# Minibinder interface with a bacterial molybdate transport system regulatory protein

The starting design is an 88-residue minibinder with three helices and a long acidic loop, modelled against a bacterial molybdate transport system regulatory protein.

Starting design: DDEEEVKEYLINLLEKHDIFNFDYDDDDDDDWDDEDDENNENYKKFDKILQFLKKELRKYFDEADDKEMDAFFDDVFEAFFKQKKELQ

Target: MARRAAPKEGGNSVGLDKKLIVHCKVWVEDDTGALVFGAGRLRILEAVERAGSIIGAAKELGMSYSAVWGKIRATEERLGCPVLNKKIGGIKGGGSALTPFAKDLLERFRTLEERTQEAAERIFEDIFGKSSLPGSP

The predicted pose of the binder on its target:
Amino acid sequence: MARRAAPKEGGNSVGLDKKLIVHCKVWVEDDTGALVFGAGRLRILEAVERAGSIIGAAKELGMSYSAVWGKIRATEERLGCPVLNKKIGGIKGGGSALTPFAKDLLERFRTLEERTQEAAERIFEDIFGKSSLPGSP
Amino acid sequence: DDEEEVKEYLINLLEKHDIFNFDYDDDDDDDWDDEDDENNENYKKFDKILQFLKKELRKYFDEADDKEMDAFFDDVFEAFFKQKKELQ
């Protein structure tokens, strides 16, 4: 969307010159207000799934081990169940993987994020498009 | 068995050097993308510790690949961090 539909810049009543994009954040709290899960925890669990370890996830995300570990532990505590399983195998075969519960949680949260963003886009267009774009009925 | 002795040795190195506070508590929210400078410094400290431990591990084990070493160090850091949390 380009600027300029009228000669006056500060008094342009013709419409927006720029494309505007709404964004929203979604997170889940328990009934005490504690953060249970959100986009950041999702990014962490996805990184662990890709890397096979908390250290690998920390390296990928540019975070310290304790930061990643602490967020995972808090998530497990607040959910009341594990999100990681440790693979038995010593130095040659160990590692971390997501539990089936965690995989299901990730899929559900991705769906929640996607549908919420789509709804936000529709609501944004309804509210701002009619009053922000000349020519709308 | 030998891996457990090496793990205990590495945990003792972490305690002896007192390199790092590993006890981060994050209860406020899920948005840390805007904390670049402090996160970068904490990561640099972590990476230094990790490289030191990798050097020590090579004295006891031959060529493990990076993923294998990362998985082993998950065990080391988890054991160390749980001990620190329980003592607090």

The binder's second and third helices sit against the target's surface around Ile55 and Tyr65. Several binder side chains gather around Ile91 in a target loop, while the acidic loop reaches toward the target's Lys25, Gly40 and Arg43. All structures and binding effects here are computed, not measured. Each variant is compared with the baseline, the best design up to that point.

## The surface around target Ile55

F46I changes a helix 2 phenylalanine that rests against the target's Ile55, Ala58, Ser64 and Tyr65. The variant's predicted affinity falls sharply. Ile46 only grazes Tyr65, and new contacts elsewhere do not compensate. The shorter, branched side chain probably cannot span the surface that the ring covers.

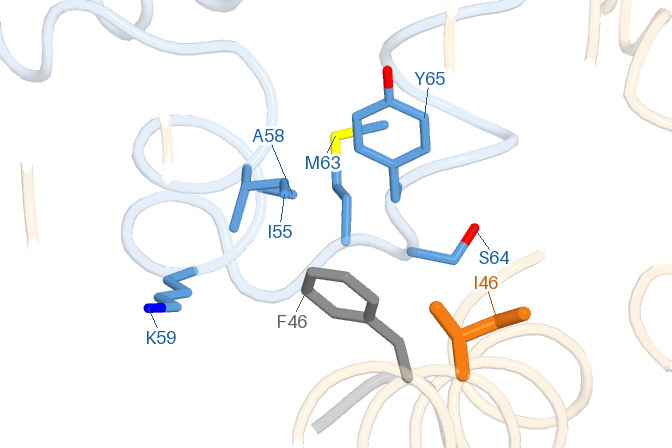
F46I beside target Ile55, Ala58, Ser64 and Tyr65, with the old side chain gray, the new one orange and target residues blue. Only one of the repeated predictions is pictured each time, with dashes for its possible hydrogen bonds; the description keeps to bonds found in a majority of the models.

D74N alters a helix 3 aspartate that touches the target's Ser53 and Ile54 and hydrogen-bonds to the backbone of Ile54 and Ile55. Against the baseline, its computed binding is far worse. The variant has no reliable modelled placement. Those backbone groups lie at the start of a target helix, where exposed NH groups favor a negative charge, so a neutral amide is plausibly a poor substitute.

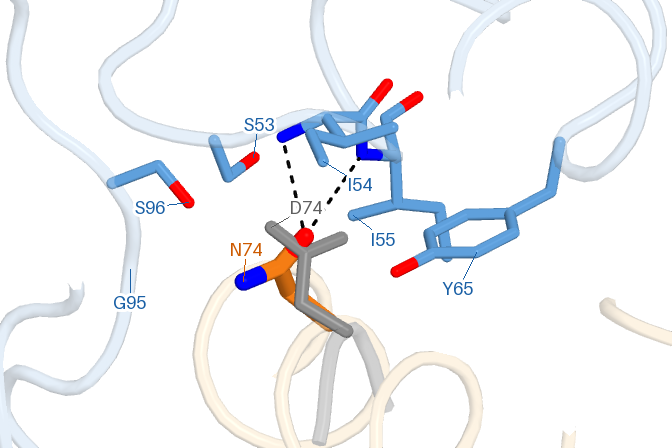
D74N with target Ser53, Ile54 and Ile55.

D74F puts an aromatic ring in place of the same backbone-bonding aspartate. With this edit, predicted binding appears greatly diminished. The placement is again uncertain, but phenylalanine cannot accept those hydrogen bonds and may also crowd the site.

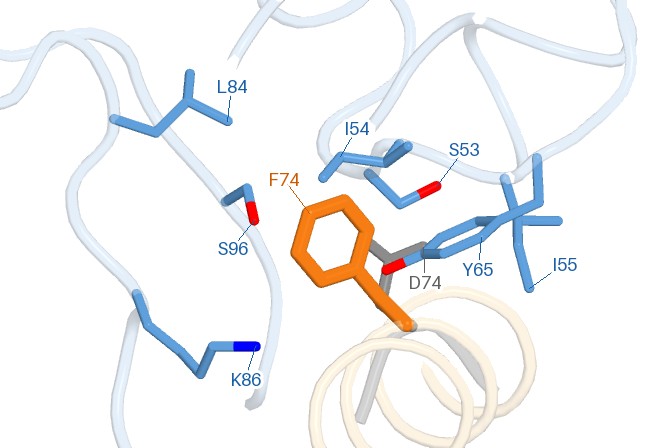
D74F laid onto the earlier design's pose, with target Ser53, Ile54, Ile55 and Tyr65.

## The target loops at Ile91 and Met63

F61Y adds a hydroxyl to a binder loop residue lying against the target's Ile91. The variant outperforms the baseline in predicted binding, and the edit is carried forward. Tyr61 still touches Ile91, while binder Leu57 no longer does. Elsewhere, hydrogen bonds appear from binder Asp29 to target Lys71 and from binder Asp74 to target Ser96. The gain may reflect a small resettling, since the local contact does not explain it.

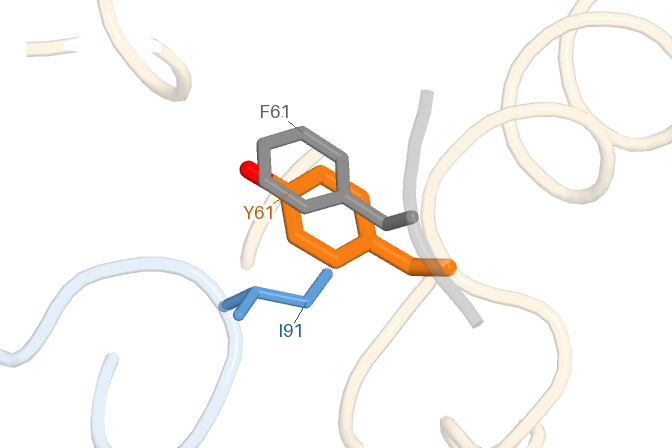
F61Y next to target Ile91.

Y43H replaces a helix 2 tyrosine that covers the target's Lys59, Gly62 and Met63. Introduce it and the result is a decline in modelled binding. His43 keeps Gly62 and Met63 and hydrogen-bonds to the Met63 backbone, but loses Lys59. The larger ring's coverage seems to be worth more than the added bond.

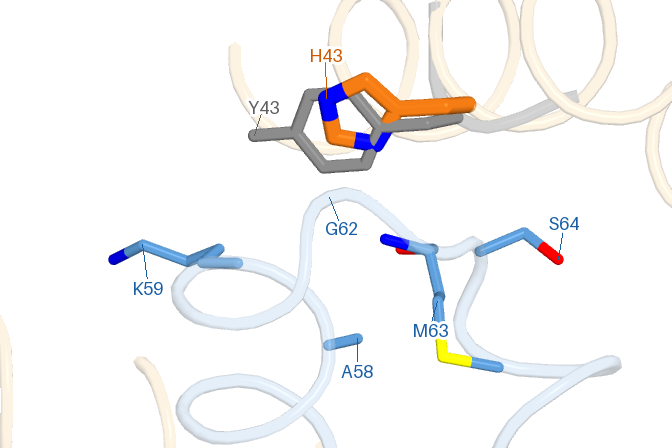
Y43H with target Lys59, Gly62 and Met63.

## The acidic loop and the helical faces

E35K reverses a charge at a binder loop position with no lasting target contact. Predicted affinity is maintained, and the edit is not kept, as with any tie. Lys35 finds no steady partner either, which probably explains the indifference.

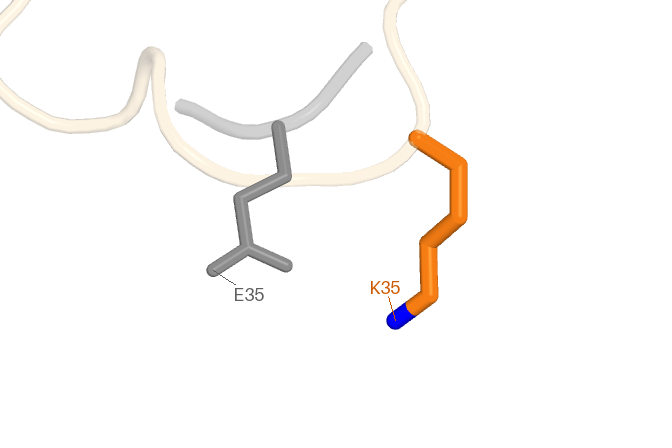
E35K, with the old binder laid onto the new pose and no target residue near enough to draw.

D25G removes a loop side chain that brushes the target's Ser66, Ala67, Gly70 and Lys71. Its computed binding is equivalent to the baseline's. Gly25 makes no persistent contact, suggesting that those glancing touches contribute little.

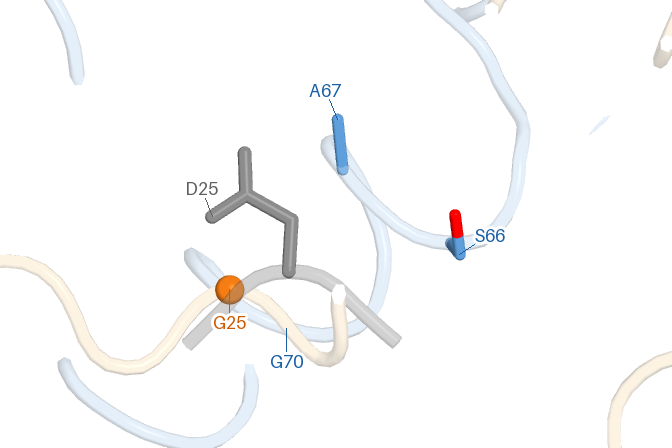
D25G near target Ser66, Ala67 and Gly70.

F81L exchanges a helix 3 ring that sits against the target's Tyr65, Ser66 and Trp69. Modelled binding appears unaffected. Leu81 reaches all three residues, so a nonaromatic hydrophobic side chain seems sufficient here.

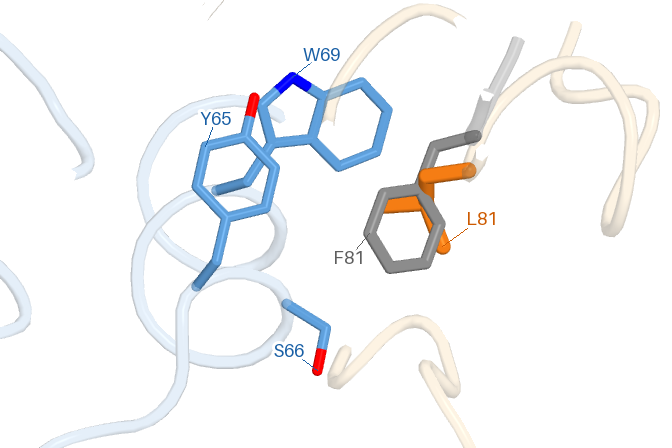
F81L against target Tyr65, Ser66 and Trp69.

A71I enlarges a helix 3 residue that touches the target's Gly94. The variant matches the baseline in predicted binding. Ile71 also reaches target Gly95, while the bond from binder Asp74 to target Ser96 disappears. The glycine-rich loop apparently accommodates bulk without rewarding it.

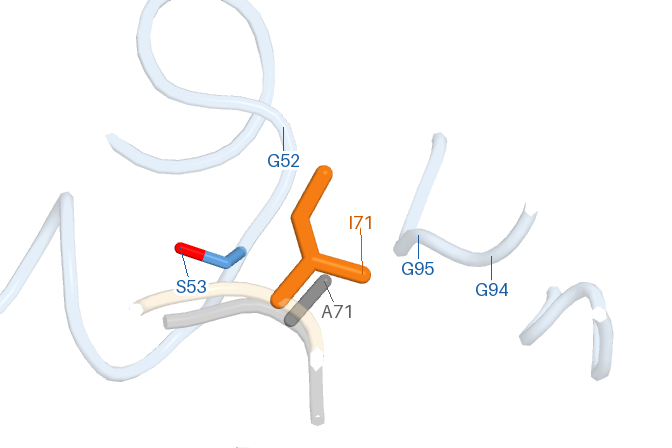
A71I beside target Gly94 and Gly95.

F46L puts leucine in place of the helix 2 ring spanning the target's Ile55, Ala58, Ser64 and Tyr65. The edit brings a decline in predicted binding. Leu46 retains only Tyr65, and several contacts elsewhere lapse, although binder Glu63 gains a salt bridge to target Lys92. As with isoleucine, hydrophobicity alone seems unable to replace the ring's reach.

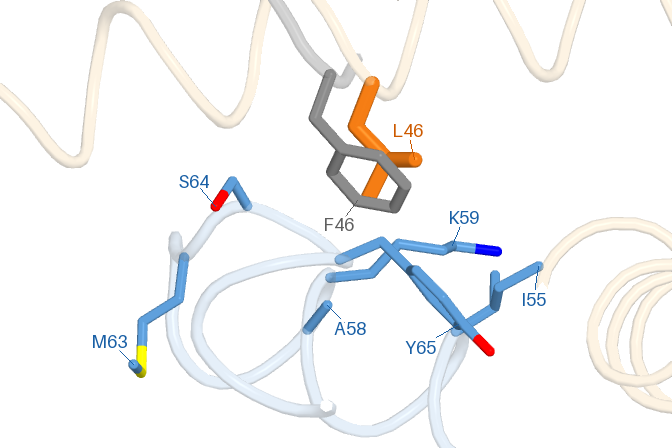
F46L with target Ile55, Ala58, Ser64 and Tyr65.

F72L trims a helix 3 side chain that contacts the target's Ile91. The variant's computed affinity holds steady. Leu72 keeps that contact, and binder Glu68 shifts from target Lys92 to Ile91. Either hydrophobic side chain appears to serve.

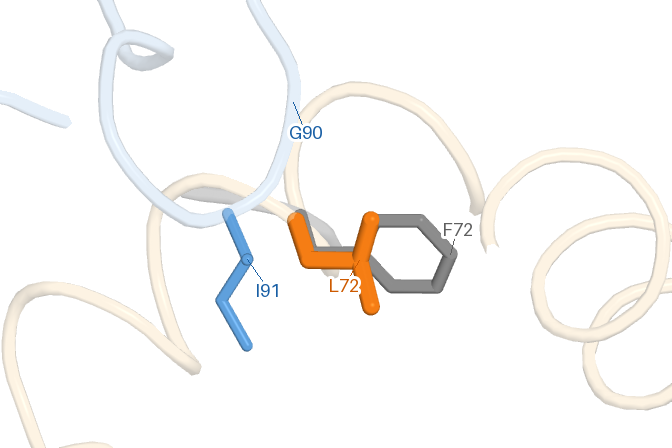
F72L near target Gly90 and Ile91.

Y24H changes a loop tyrosine that, in the current baseline, lies against the target's Gly70. The two designs come out about equal in predicted binding. His24 has no stable contact, so the tyrosine's packing is probably of little value.

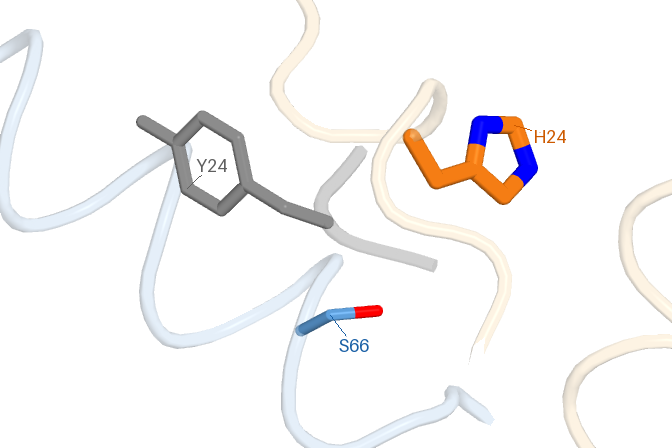
Y24H near target Ser66, with the old binder laid onto the new pose.

F46W enlarges the ring that meets the target's Ile55, Ala58, Ser64 and Tyr65. With tryptophan present, modelled binding appears diminished. Trp46 keeps all those partners and adds target Lys59, so lost contacts are not the explanation. Taken with the isoleucine and leucine variants, this suggests a site that fits phenylalanine's particular size and shape.

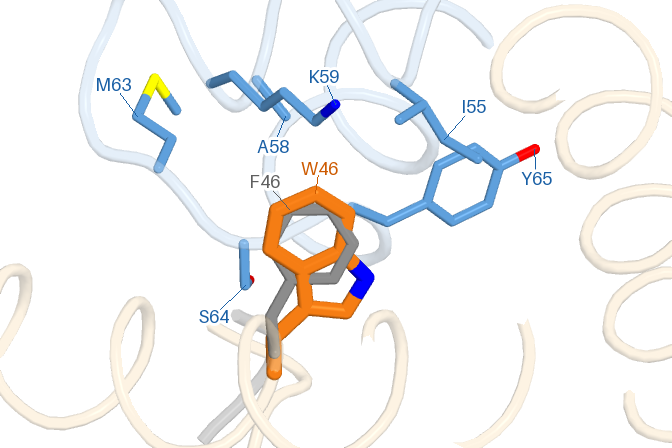
F46W with target Ile55, Ala58, Lys59, Ser64 and Tyr65.

D75I replaces a helix 3 aspartate that forms a salt bridge with the target's Lys86. In predicted binding, the variant stands level with the baseline. Ile75 only skims target Gly89, and binder Phe22 picks up target Ser66. The bridge may be dispensable because binder Glu78 also pairs with Lys86.

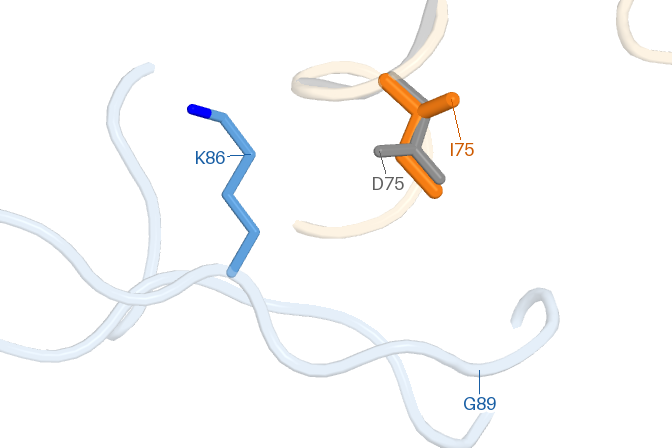
D75I near target Lys86 and Gly89.

D23S removes a loop charge that lightly touches the target's Ser66. Making this edit gives no real shift in computed binding. Ser23 has no consistent target contact, as might be expected of a peripheral position.

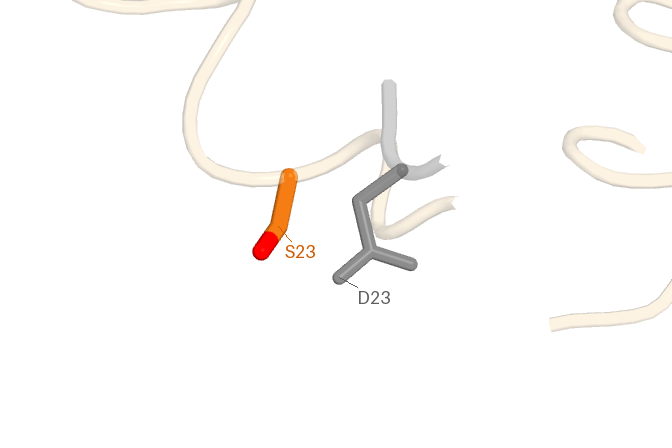
D23S, with the old binder laid onto the new pose and no target residue within drawing range.

W32Q replaces a loop tryptophan that contacts the target in the starting design but has no steady partner in the current baseline. Predicted affinity is about the same. Gln32 grazes the target's Lys25 and Arg43, while binder Asp28 loses a salt bridge to target Arg78 and binder Asp29 its bond to target Lys71. These loop contacts seem to come and go at little cost.

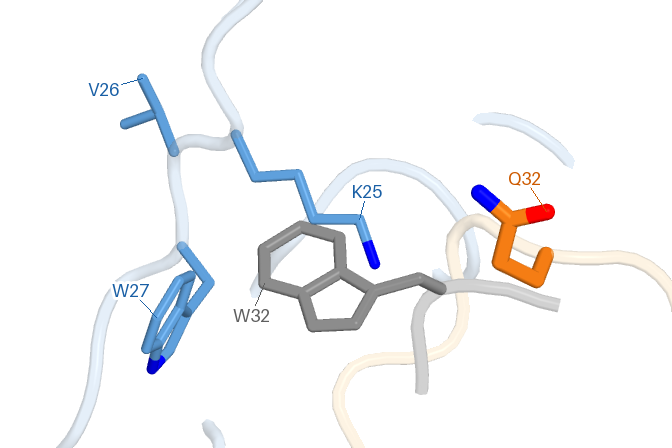
W32Q beside target Lys25, Val26 and Trp27.

## Helix 3 at target Tyr65 and Ile55

E78P changes a helix 3 glutamate that makes a backbone hydrogen bond with the target's Tyr65 and a salt bridge with its Lys86. Computed binding is far worse than the baseline's. Pro78 loses both interactions and touches target Trp69 instead. Contacts form with target Gly95, but binder Glu3, Phe46 and Leu50 each lose a partner. Proline may distort the helix, and this variant cannot separate that effect from the loss of glutamate's own contacts.

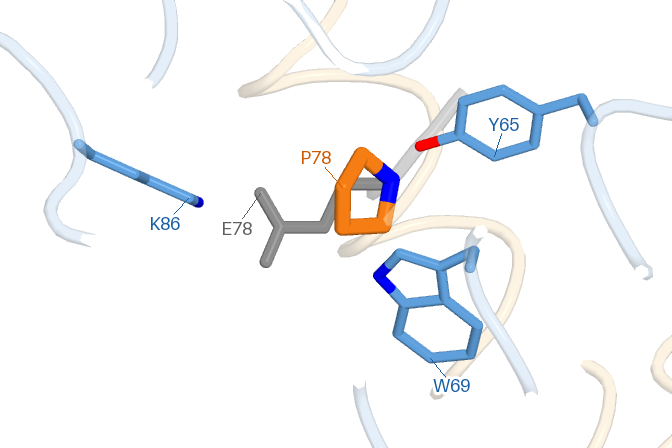
E78P with target Tyr65, Trp69 and Lys86.

F73L shrinks a helix 3 side chain resting on the target's Ile55. With leucine there, predicted binding appears enhanced, and the edit joins F61Y in the baseline. Leu73 scarcely reaches Ile55, binder Glu3 stops packing against target Ile91, and binder Asp74 loses its bond to target Ser96. These losses do not explain the gain, though a smaller residue might let the helices settle more comfortably.

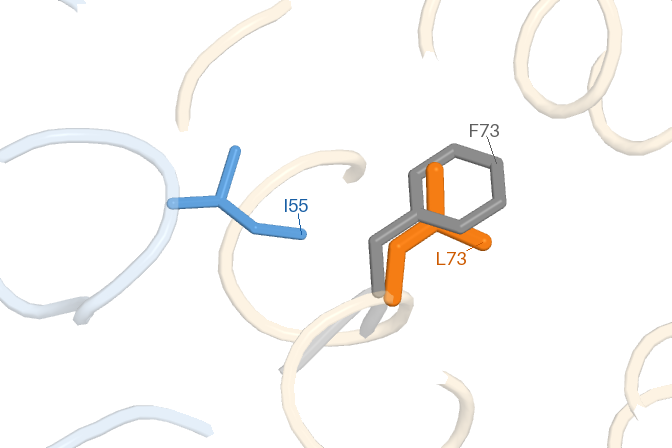
F73L next to target Ile55.

## The patch around target Gly40

W32F alters the loop tryptophan, which in this baseline nestles against the target's Gly40, Ile44, Met63 and Lys71. The variant ties with the baseline in modelled binding. Phe32 touches target Arg43 and Met63. Together with the glutamine variant, this suggests that the position does not depend on one particular set of contacts.

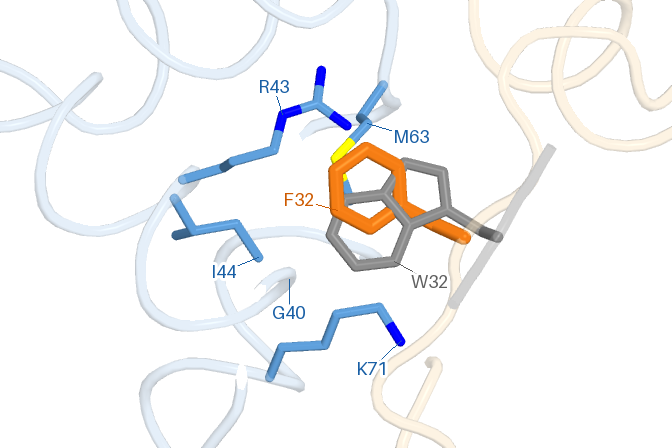
W32F with target Gly40, Arg43, Ile44, Met63 and Lys71.

## The whole interface

The best design carries F61Y and F73L. Its predicted binding is far better than that of the starting design, and its interface is modelled with confidence.

Final design: DDEEEVKEYLINLLEKHDIFNFDYDDDDDDDWDDEDDENNENYKKFDKILQFLKKELRKYYDEADDKEMDAFLDDVFEAFFKQKKELQ

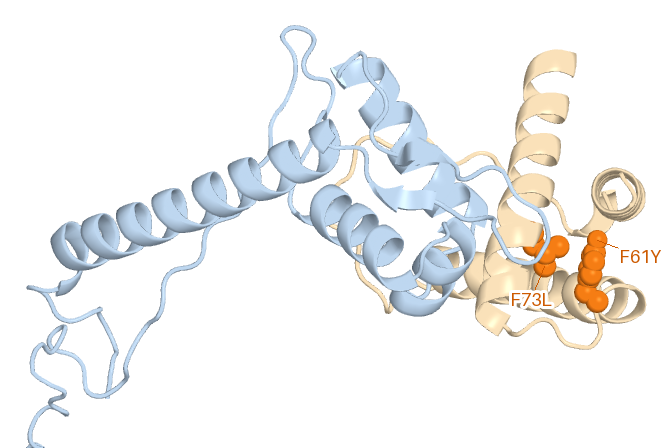
The final complex, with the target pale blue, the binder pale orange and the side chains from F61Y and F73L as orange spheres.

The predictions favor a binder anchored on the target's surface from Ser53 to Tyr65. At binder position 46 they prefer phenylalanine over isoleucine, leucine or tryptophan. They favor aspartate at 74, facing the backbone of target Ile54 and Ile55, and tyrosine over histidine at 43. Glutamate at 78 links to target Tyr65 and Lys86, though proline is the only alternative tried.

Around these anchors, the predictions favor tyrosine at binder position 61 and leucine at 73, for reasons the contacts leave unclear. Leucine serves as well as phenylalanine at 72 and 81, and the single edits at 71, at 75 and in the acidic loop make little difference. The changes to avoid, by these predictions, are resizing binder Phe46, shrinking Tyr43, removing the carboxylate of Asp74 and placing proline at 78.